Interviewer: What is the target, and where does the binder sit?

Designer: It is CrcB, a fluoride ion transporter from diatoms. The site is a largely helical, hydrophobic surface with a few basic residues. All structures and binding changes here are computational predictions, not observations.

Interviewer: The target sequence is: MSAADACAIGVGAVCGALSRYQVGRVAADKIAKNEKLQAFAGWHTAGINVAGSFALGAITAFPSSPLSLGDPGIRPAVKTLSLSKPTSLQHRIHLSPRTKLMLGIGFCGSFTTFSTYSVDIMNMIHKGETAKACAYGFTNNAAGVIAAFAGYAIVRKFFRF

The starting minibinder, 63 residues long, is: HHHHSHHPSPFEKALSLLSFLFKFKVPLASYFLEFVLKDRKDEGGGDEEAALDAPFFYALVAS

Backbone model:
Amino acid sequence: MSAADACAIGVGAVCGALSRYQVGRVAADKIAKNEKLQAFAGWHTAGINVAGSFALGAITAFPSSPLSLGDPGIRPAVKTLSLSKPTSLQHRIHLSPRTKLMLGIGFCGSFTTFSTYSVDIMNMIHKGETAKACAYGFTNNAAGVIAAFAGYAIVRKFFRF
Amino acid sequence: HHHHSHHPSPFEKALSLLSFLFKFKVPLASYFLEFVLKDRKDEGGGDEEAALDAPFFYALVAS
């Protein structure tokens, strides 16, 4: 791994961690101001994990060739009767391997959280809410992988057309 | 109640649940990775694309 790759991952990770912290702070503030929201304490973390998994899936779907060779998303302009240039910006869009590391490994890796989700489960079980803890755990994991599929499929759809 | 108990403590219940959920997630994440690798092979993906997929699989499992 090059020093530039390590730096890119580090920049992404700082941004991801700070973004997660801000979401947590806003959620805590809203719960403190609205007693009806106390029942939903911790579900912002499920949202973070699902959204981060969706983003990771989407990032995986982008072509990463920096130029031409081996880039599956680049499609030559198709000559038509009008000879008009294709308007698809999608076949010119790519994420370099370094950018994919920064966004995927760095940002999404720090934006999602196992530790906060684990503490939420511990707290729910401590309150005797074991069924809620199971539902919360399943949602964080199964919905996350499903979201990764969705993110991948959506971005690939752009590059197929 | 400080003596041994054959009943699991809340801490033991939480660890068991977290362990089960991790073991549940690995096959789902593996299925996603296999899907991605097949889709890229059908599209003629490059070697650099394949090298990035393994770290992304580990990121998904760990999230």
């Amino acid at each position: 791994m090059s020093a530039a790759d390590a730096c890119a991952i580090g920049v992404g990770a700082v941004c991801g961690a700070l973004s997660r912290y801000q979401v947590g702070r806003v959620a805590a503030d809203k719960i403190a101001k609205n007693e009806k929201l106390q029942a939903f304490a911790g579900w912002h973390t499920a949202g973070i994990n699902v959204a981060g998994s969706f983003a990771l899936g989407a990032i995986t779907a982008f072509p990463s060739s920096p130029l031409s060779l081996g880039d599956p998303g680049i499609r030559p302009a198709v000559k038509t009767l009008s000879l008009s240039k294709p308007t698809s910006l999608q076949h010119r869009i790519h994420l370099s391997p370094r950018t994919k590391l920064m966004l995927g490994i760095g940002f999404c890796g720090s934006f999602t959280t196992f530790s906060t989700y684990s503490v939420d489960i511990m707290n729910m079980i401590h309150k005797g809410e074991t069924a809620k803890a199971c539902a919360y755990g399943f949602t964080n994991n199964a919905a996350g992988v499903i979201a990764a599929f969705a993110g991948y499929a959506i971005v690939r759809k752009f590059f197929r057309f | 109640h400080h003596h041994h108990s054959h009943h699991p403590s809340p801490f033991e219940k939480a660890l068991s649940l977290l362990s089960f959920l991790f073991k549940f997630k690995v096959p789902l994440a593996s299925y996603f990775l296999e899907f991605v690798l097949k889709d890229r092979k059908d599209e003629g993906g490059g070697d650099e694309e394949a090298a990035l997929d393994a770290p992304f699989f580990y990121a998904l499992v760990a999230s």

How do they meet?

Designer: The binder's long first helix runs from target Met122 past Phe138 and Tyr152 to Arg160. Its second helix lies against target Lys100 and Ile105. Each candidate is compared with the parent sequence, the best design so far.

Interviewer: Would L18T/L21W/Y31W/F35M disrupt binding?

Designer: Yes, predicted binding weakens. In the first helix, Leu18 rests on target Tyr117, Ser118 and Ile121, while the smaller, polar threonine meets only Phe114. Trp21 reaches further, but binder Phe24 loses contact. Positions 31 and 35 keep their partners. Lost hydrophobic packing may be the cost.

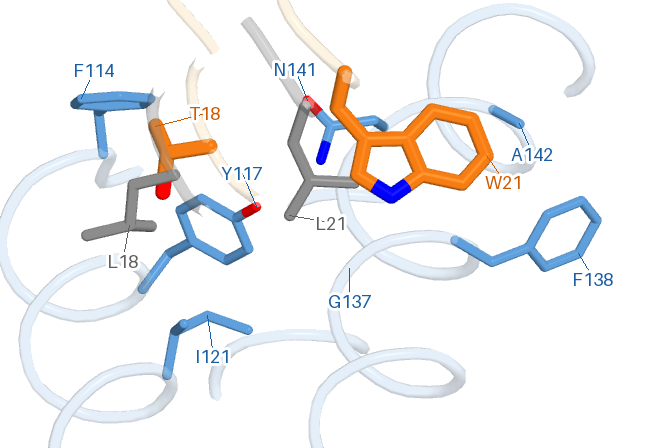
L21W and L18T near target Tyr117, Ile121 and Phe138, with old side chains gray, new ones orange and target residues blue. These views use one predicted model apiece and draw its polar contacts as dashes; a bond that most other predictions lack is treated as absent in the text.

Interviewer: Is L21M/A59E/L60A deleterious?

Designer: Yes, in the prediction, and no reliable pose emerges. Binder Leu21 normally covers target Gly137 and Phe138. In the second helix, alanine shortens the side chain touching target Ala148, and glutamate puts charge near target Leu56 and Ile105. Either could hurt.

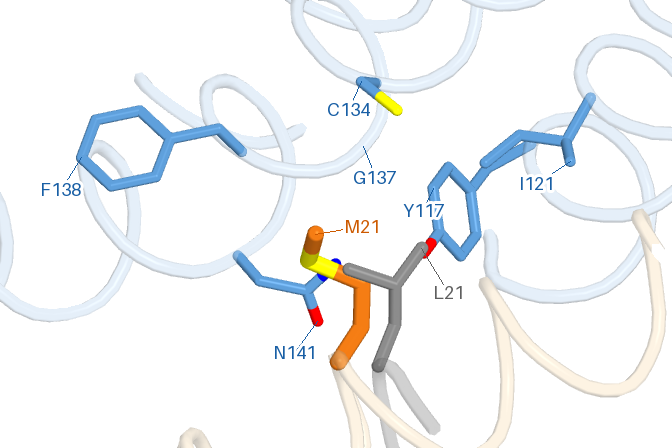
L21M beside target Gly137 and Phe138.

Interviewer: If the parent sequence acquires V36S/E43D/E49I/F56L, which way does binding move?

Designer: Sharply downward, most likely, with no dependable pose. Binder Phe56 spreads over target Leu56, Ile59, Lys100, Gly104 and Ile105, and leucine offers less surface. Serine would lessen packing on target Tyr152, while isoleucine changes the residue hydrogen-bonded to target Ser64. Blame cannot be divided.

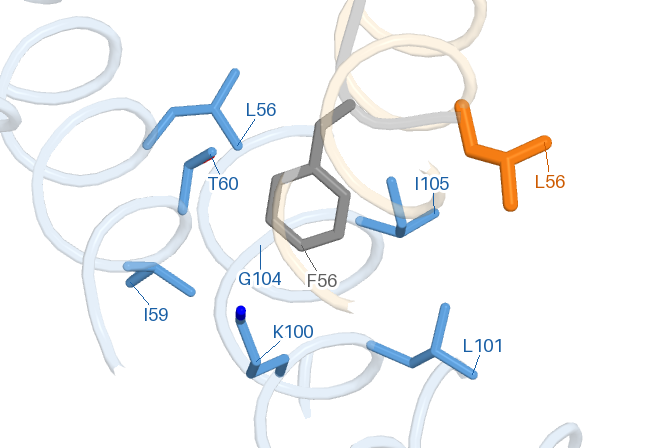
F56L overlaid on the parent's pose, near target Leu56, Lys100 and Ile105.

Interviewer: Would L21F/R40K disrupt binding?

Designer: No, it is predicted to enhance it, and becomes the parent sequence. Binder Phe21 keeps target Gly137 and Phe138 and adds Cys134, plausibly because a flat ring fits over glycine. Lys40 retains arginine's hydrogen bond to the target's Thr60 backbone. Either edit could contribute.

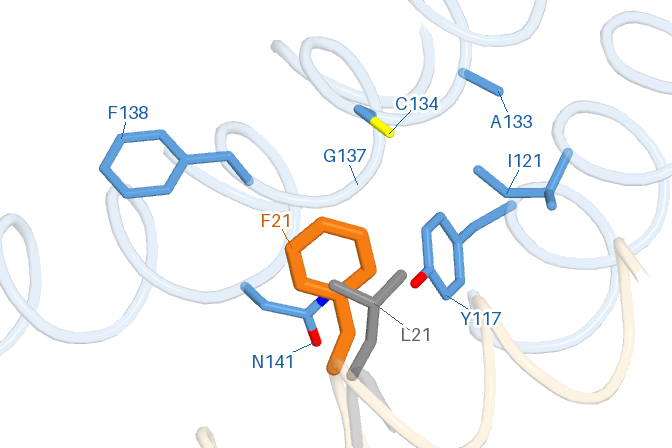
L21F beside target Cys134, Gly137 and Phe138.

Interviewer: Is Y31N/E49D deleterious?

Designer: Yes, severely so in the model, leaving the pose uncertain. Binder Glu49 hydrogen-bonds to target Ser64, while Tyr31 has no stable partner in this parent. Those contacts hardly explain such a drop, though asparagine may destabilize the first helix.

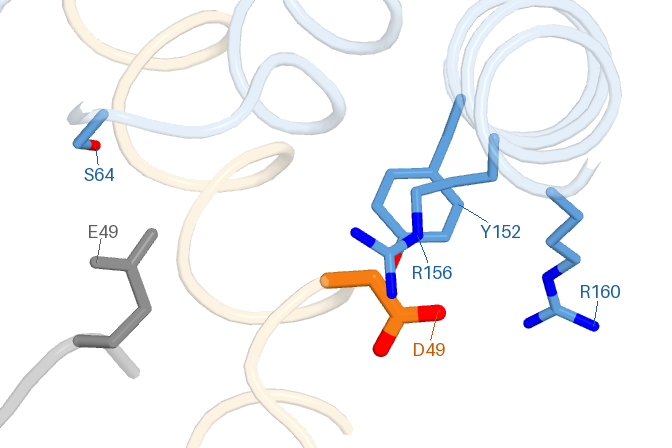
E49D overlaid on the parent's pose, with target Ser64 and Tyr152.

Interviewer: Suppose the parent gains F21M/E49A/F56M/L60I. Where does binding go?

Designer: Downward, most likely. Met21 loses target Cys134, Met56 keeps only Lys100 and Gly104, and Ala49 drops the bond to Ser64. Binder Ile60 trades target Ala148 for Leu56. Flexible chains seem to cover these patches less well than rings.

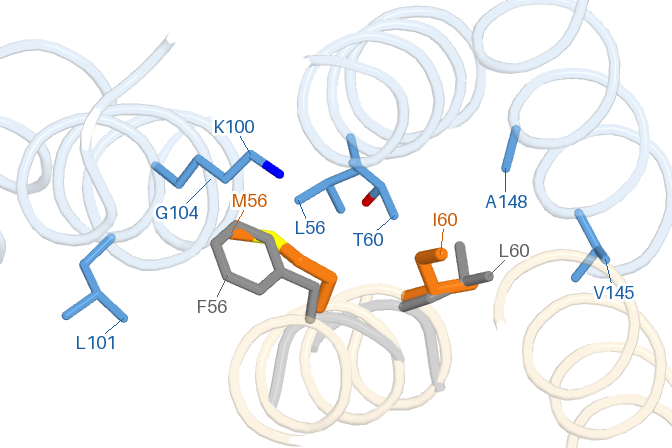
F56M and L60I near target Leu56, Lys100 and Ala148.

Interviewer: Would G45A/D53A/P55A disrupt binding?

Designer: No, predicted binding improves, and all three edits carry forward. Binder position 45 is in a loop away from contact, and 53 and 55 merely graze the target. Alanine may stiffen the loop and steady the second helix. Elsewhere, binder Lys40 gains backbone hydrogen bonds to target Ala61 and Phe62.

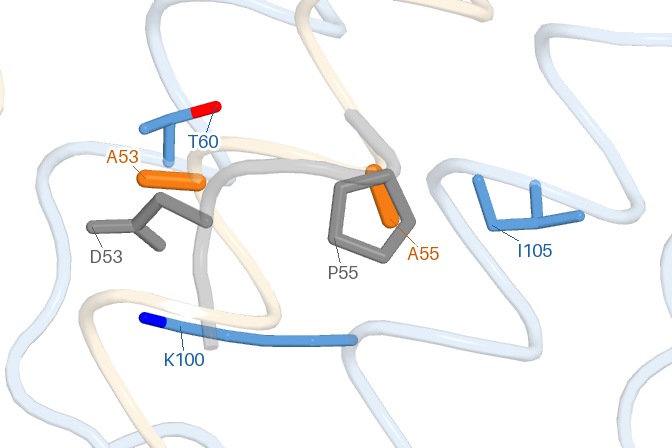
D53A and P55A near target Thr60, Lys100 and Ile105.

Interviewer: Is E43D/E49D/F56H/A59Q deleterious?

Designer: No, it is computed to be advantageous, giving a new parent sequence. His56 keeps much of phenylalanine's packing and adds hydrogen bonds to target Thr60 and the Lys100 backbone. Gln59 packs where alanine hardly reached and bonds to the target's Gly104 backbone. Both aspartates preserve salt bridges, Asp43 to target Arg156 and Asp49 to Lys100. The added packing and hydrogen bonds plausibly help, and E49D is evidently tolerable here.

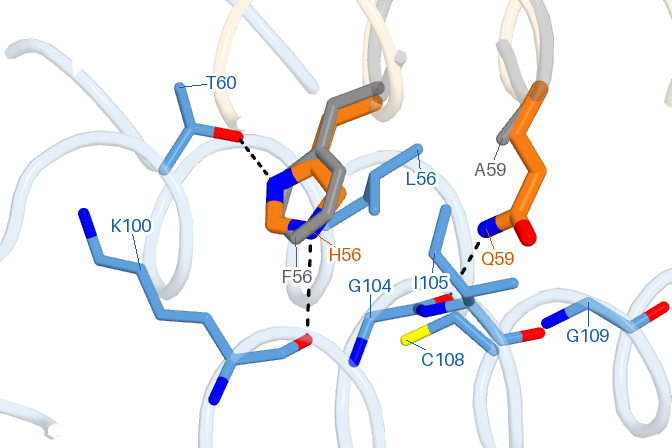
F56H and A59Q among target Thr60, Lys100, Gly104 and Ile105.

Interviewer: With A14V/L17I/F21M/K40E, which way would binding move?

Designer: Far downward, most likely, without a trustworthy pose. Binder Ala14 and Leu17 sit against target Met122 and Ile121, respectively, where branching near the backbone may fit poorly. Phe21 loses its ring, and glutamate cannot donate Lys40's hydrogen bonds, despite complementing nearby positive charges.

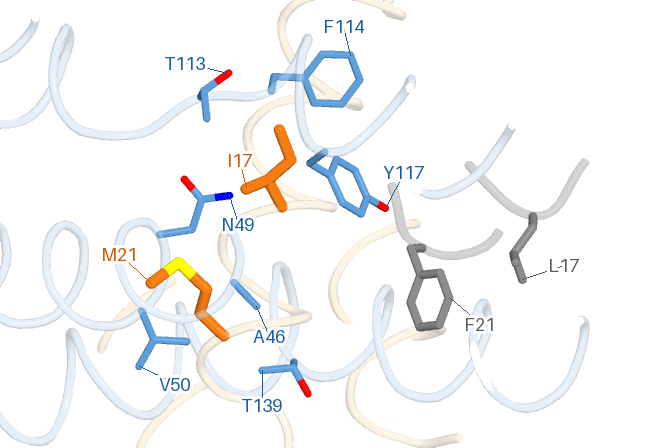
F21M and L17I overlaid on the parent's pose, with target Phe114 and Tyr117.

Interviewer: Would F21L/H56F/Q59A disrupt binding?

Designer: Yes, modelled binding falls. Leu21 gives up target Cys134 and Asn141. Phe56 packs broadly but lacks histidine's hydrogen bonds, and Ala59 loses glutamine's packing and bond to target Gly104. Any of these might matter.

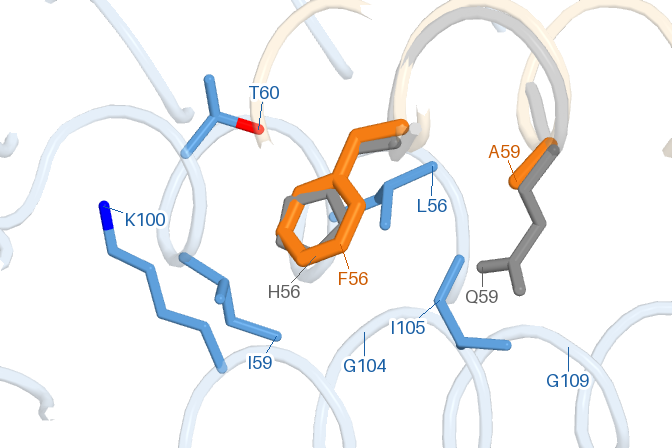
H56F and Q59A near target Thr60, Gly104 and Ile105.

Interviewer: Is K25I/D49E/L52Y/H56N deleterious?

Designer: Yes, the predicted loss is large and the pose unresolved. Binder Leu52 nestles against target Pro97, Lys100 and Leu101, where tyrosine may be too bulky. Asparagine removes the ring at 56, and Ile25 changes the side chain lying on target Asn141 and Val145. Glu49 at least keeps its charge.

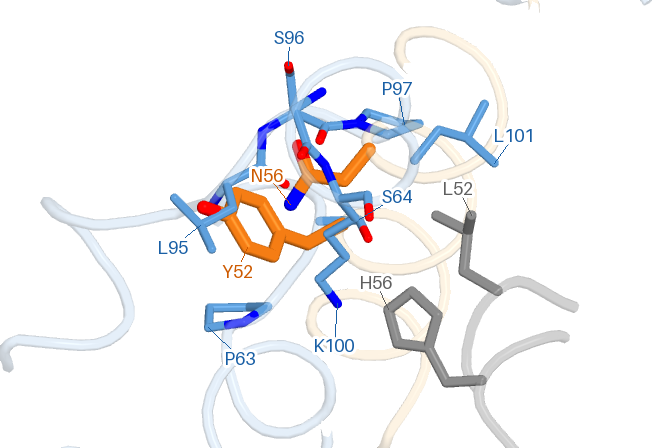
H56N and L52Y overlaid on the parent's pose, with target Pro97, Lys100 and Leu101.

Interviewer: If the parent acquires H2K/E34K/A54I/H56F, where does binding go?

Designer: Probably nowhere, so the parent stays. Binder positions 2, 34 and 54 make no lasting contact. Phe56 exchanges hydrogen bonds for packing on target Ile59 and Thr60. Either ring seems acceptable, suggesting the earlier F21L/H56F/Q59A loss owes more to positions 21 or 59.

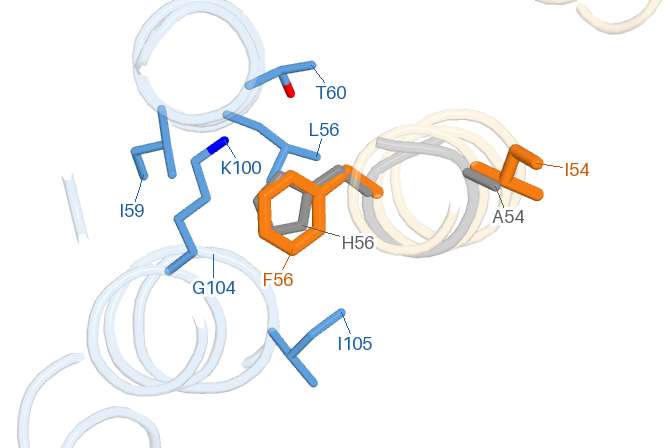
H56F and A54I, with target Ile59, Thr60 and Lys100.

Interviewer: Would F21Y/L60F/S63T disrupt binding?

Designer: Yes, greatly, the model predicts. Yet Tyr21 adds backbone hydrogen bonds to target Cys134 and Phe138, binder Phe60 adds target Leu56 and Gly144, and terminal Thr63 meets target Thr112. Binder Ala14 and Leu28 lose packing, so the bulk may displace the first helix, but the contacts don't fully explain the drop.

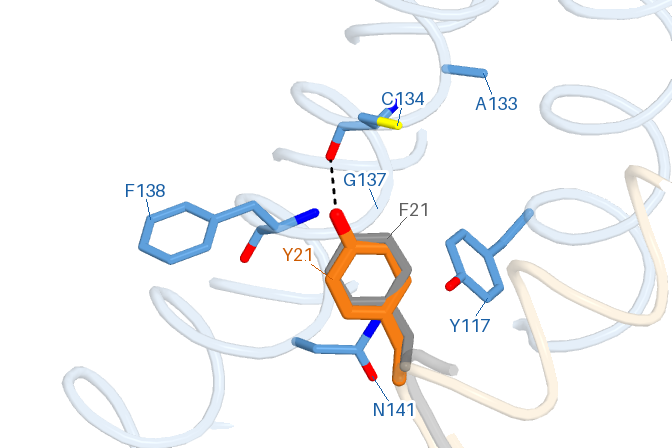
F21Y beside target Cys134, Phe138 and Asn141.

Interviewer: Is F32Y/V36E/K40W/E48P deleterious?

Designer: Yes, heavily so by prediction, with no convincing pose. Binder Phe32 and Val36 press on target Tyr152, where added polarity may be costly. Tryptophan probably cannot reproduce Lys40's backbone bonds, and proline could distort the second helix beside target Pro97.

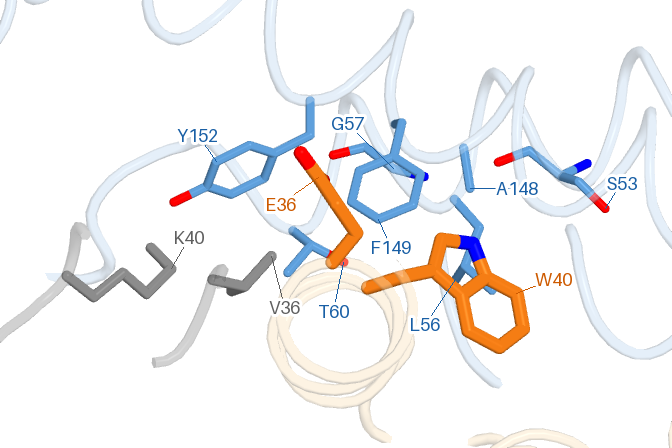
K40W and V36E overlaid on the parent's pose, near target Thr60 and Tyr152.

Interviewer: Given K13Q/A55L, which way would binding move?

Designer: It most likely stays flat, and neither edit is kept. Gln13 lies on target Ile125 as lysine does, so the charge seems dispensable. Leu55 meets target Ile105 more fully than alanine, without evident benefit.

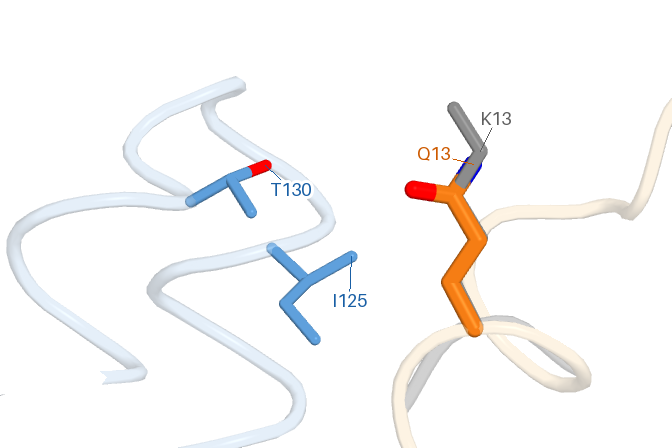
K13Q near target Ile125 and Thr130.

Interviewer: Would L18I/K40M/D43E/H56F disrupt binding?

Designer: Yes, predicted binding drops steeply and the pose becomes unreliable. Binder Glu43 and Phe56 are tolerated in other candidates. Suspicion falls on Met40, which lacks lysine's hydrogen-bonding amine, and Ile18, which reshapes the contact with target Tyr117 and Ile121.

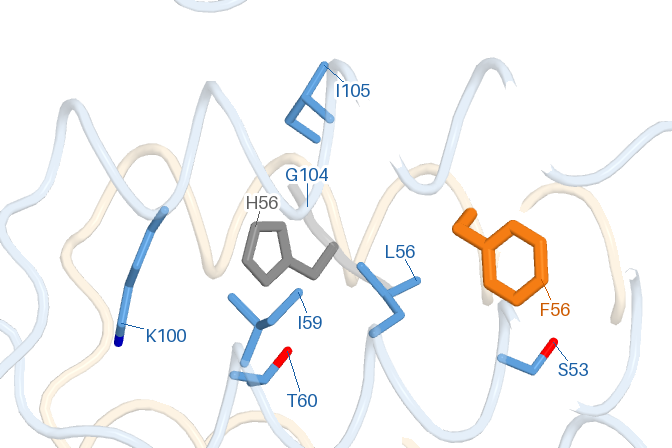
H56F overlaid on the parent's pose, near target Thr60, Lys100 and Ile105.

Interviewer: Which design is best overall?

Designer: The one combining L21F/R40K, G45A/D53A/P55A and E43D/E49D/F56H/A59Q. Its predicted binding is far better than the start's, with a confidently modelled interface.

Its sequence is: HHHHSHHPSPFEKALSLLSFFFKFKVPLASYFLEFVLKDKKDDGAGDEDAALAAAHFYQLVAS

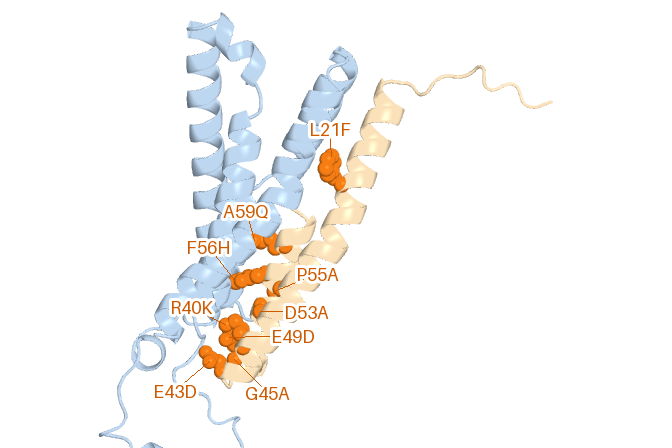
The final complex, with the target pale blue, the binder pale orange and side chains differing from the start as orange spheres.

Interviewer: What does this target want from a binder?

Designer: The predictions favor a hydrophobic stripe along the binder's first helix: Leu17 and Leu18 against target Ile121, Phe21 over Gly137, and Phe32, Phe35 and Val36 around Tyr152. They favor acids at binder positions 39 and 43 facing the target's arginines, and lysine at 40 donating backbone hydrogen bonds. The second helix does best with an acid at 49, leucines at 52 and 60, histidine or phenylalanine at 56, and glutamine at 59.

Candidates fare worse in the predictions when they lose the ring at 56, put anything bulkier than phenylalanine at 21, make the hydrophobic stripe more polar, or give up the basic side chain at 40. Since edits arrive in groups, these preferences remain inferences.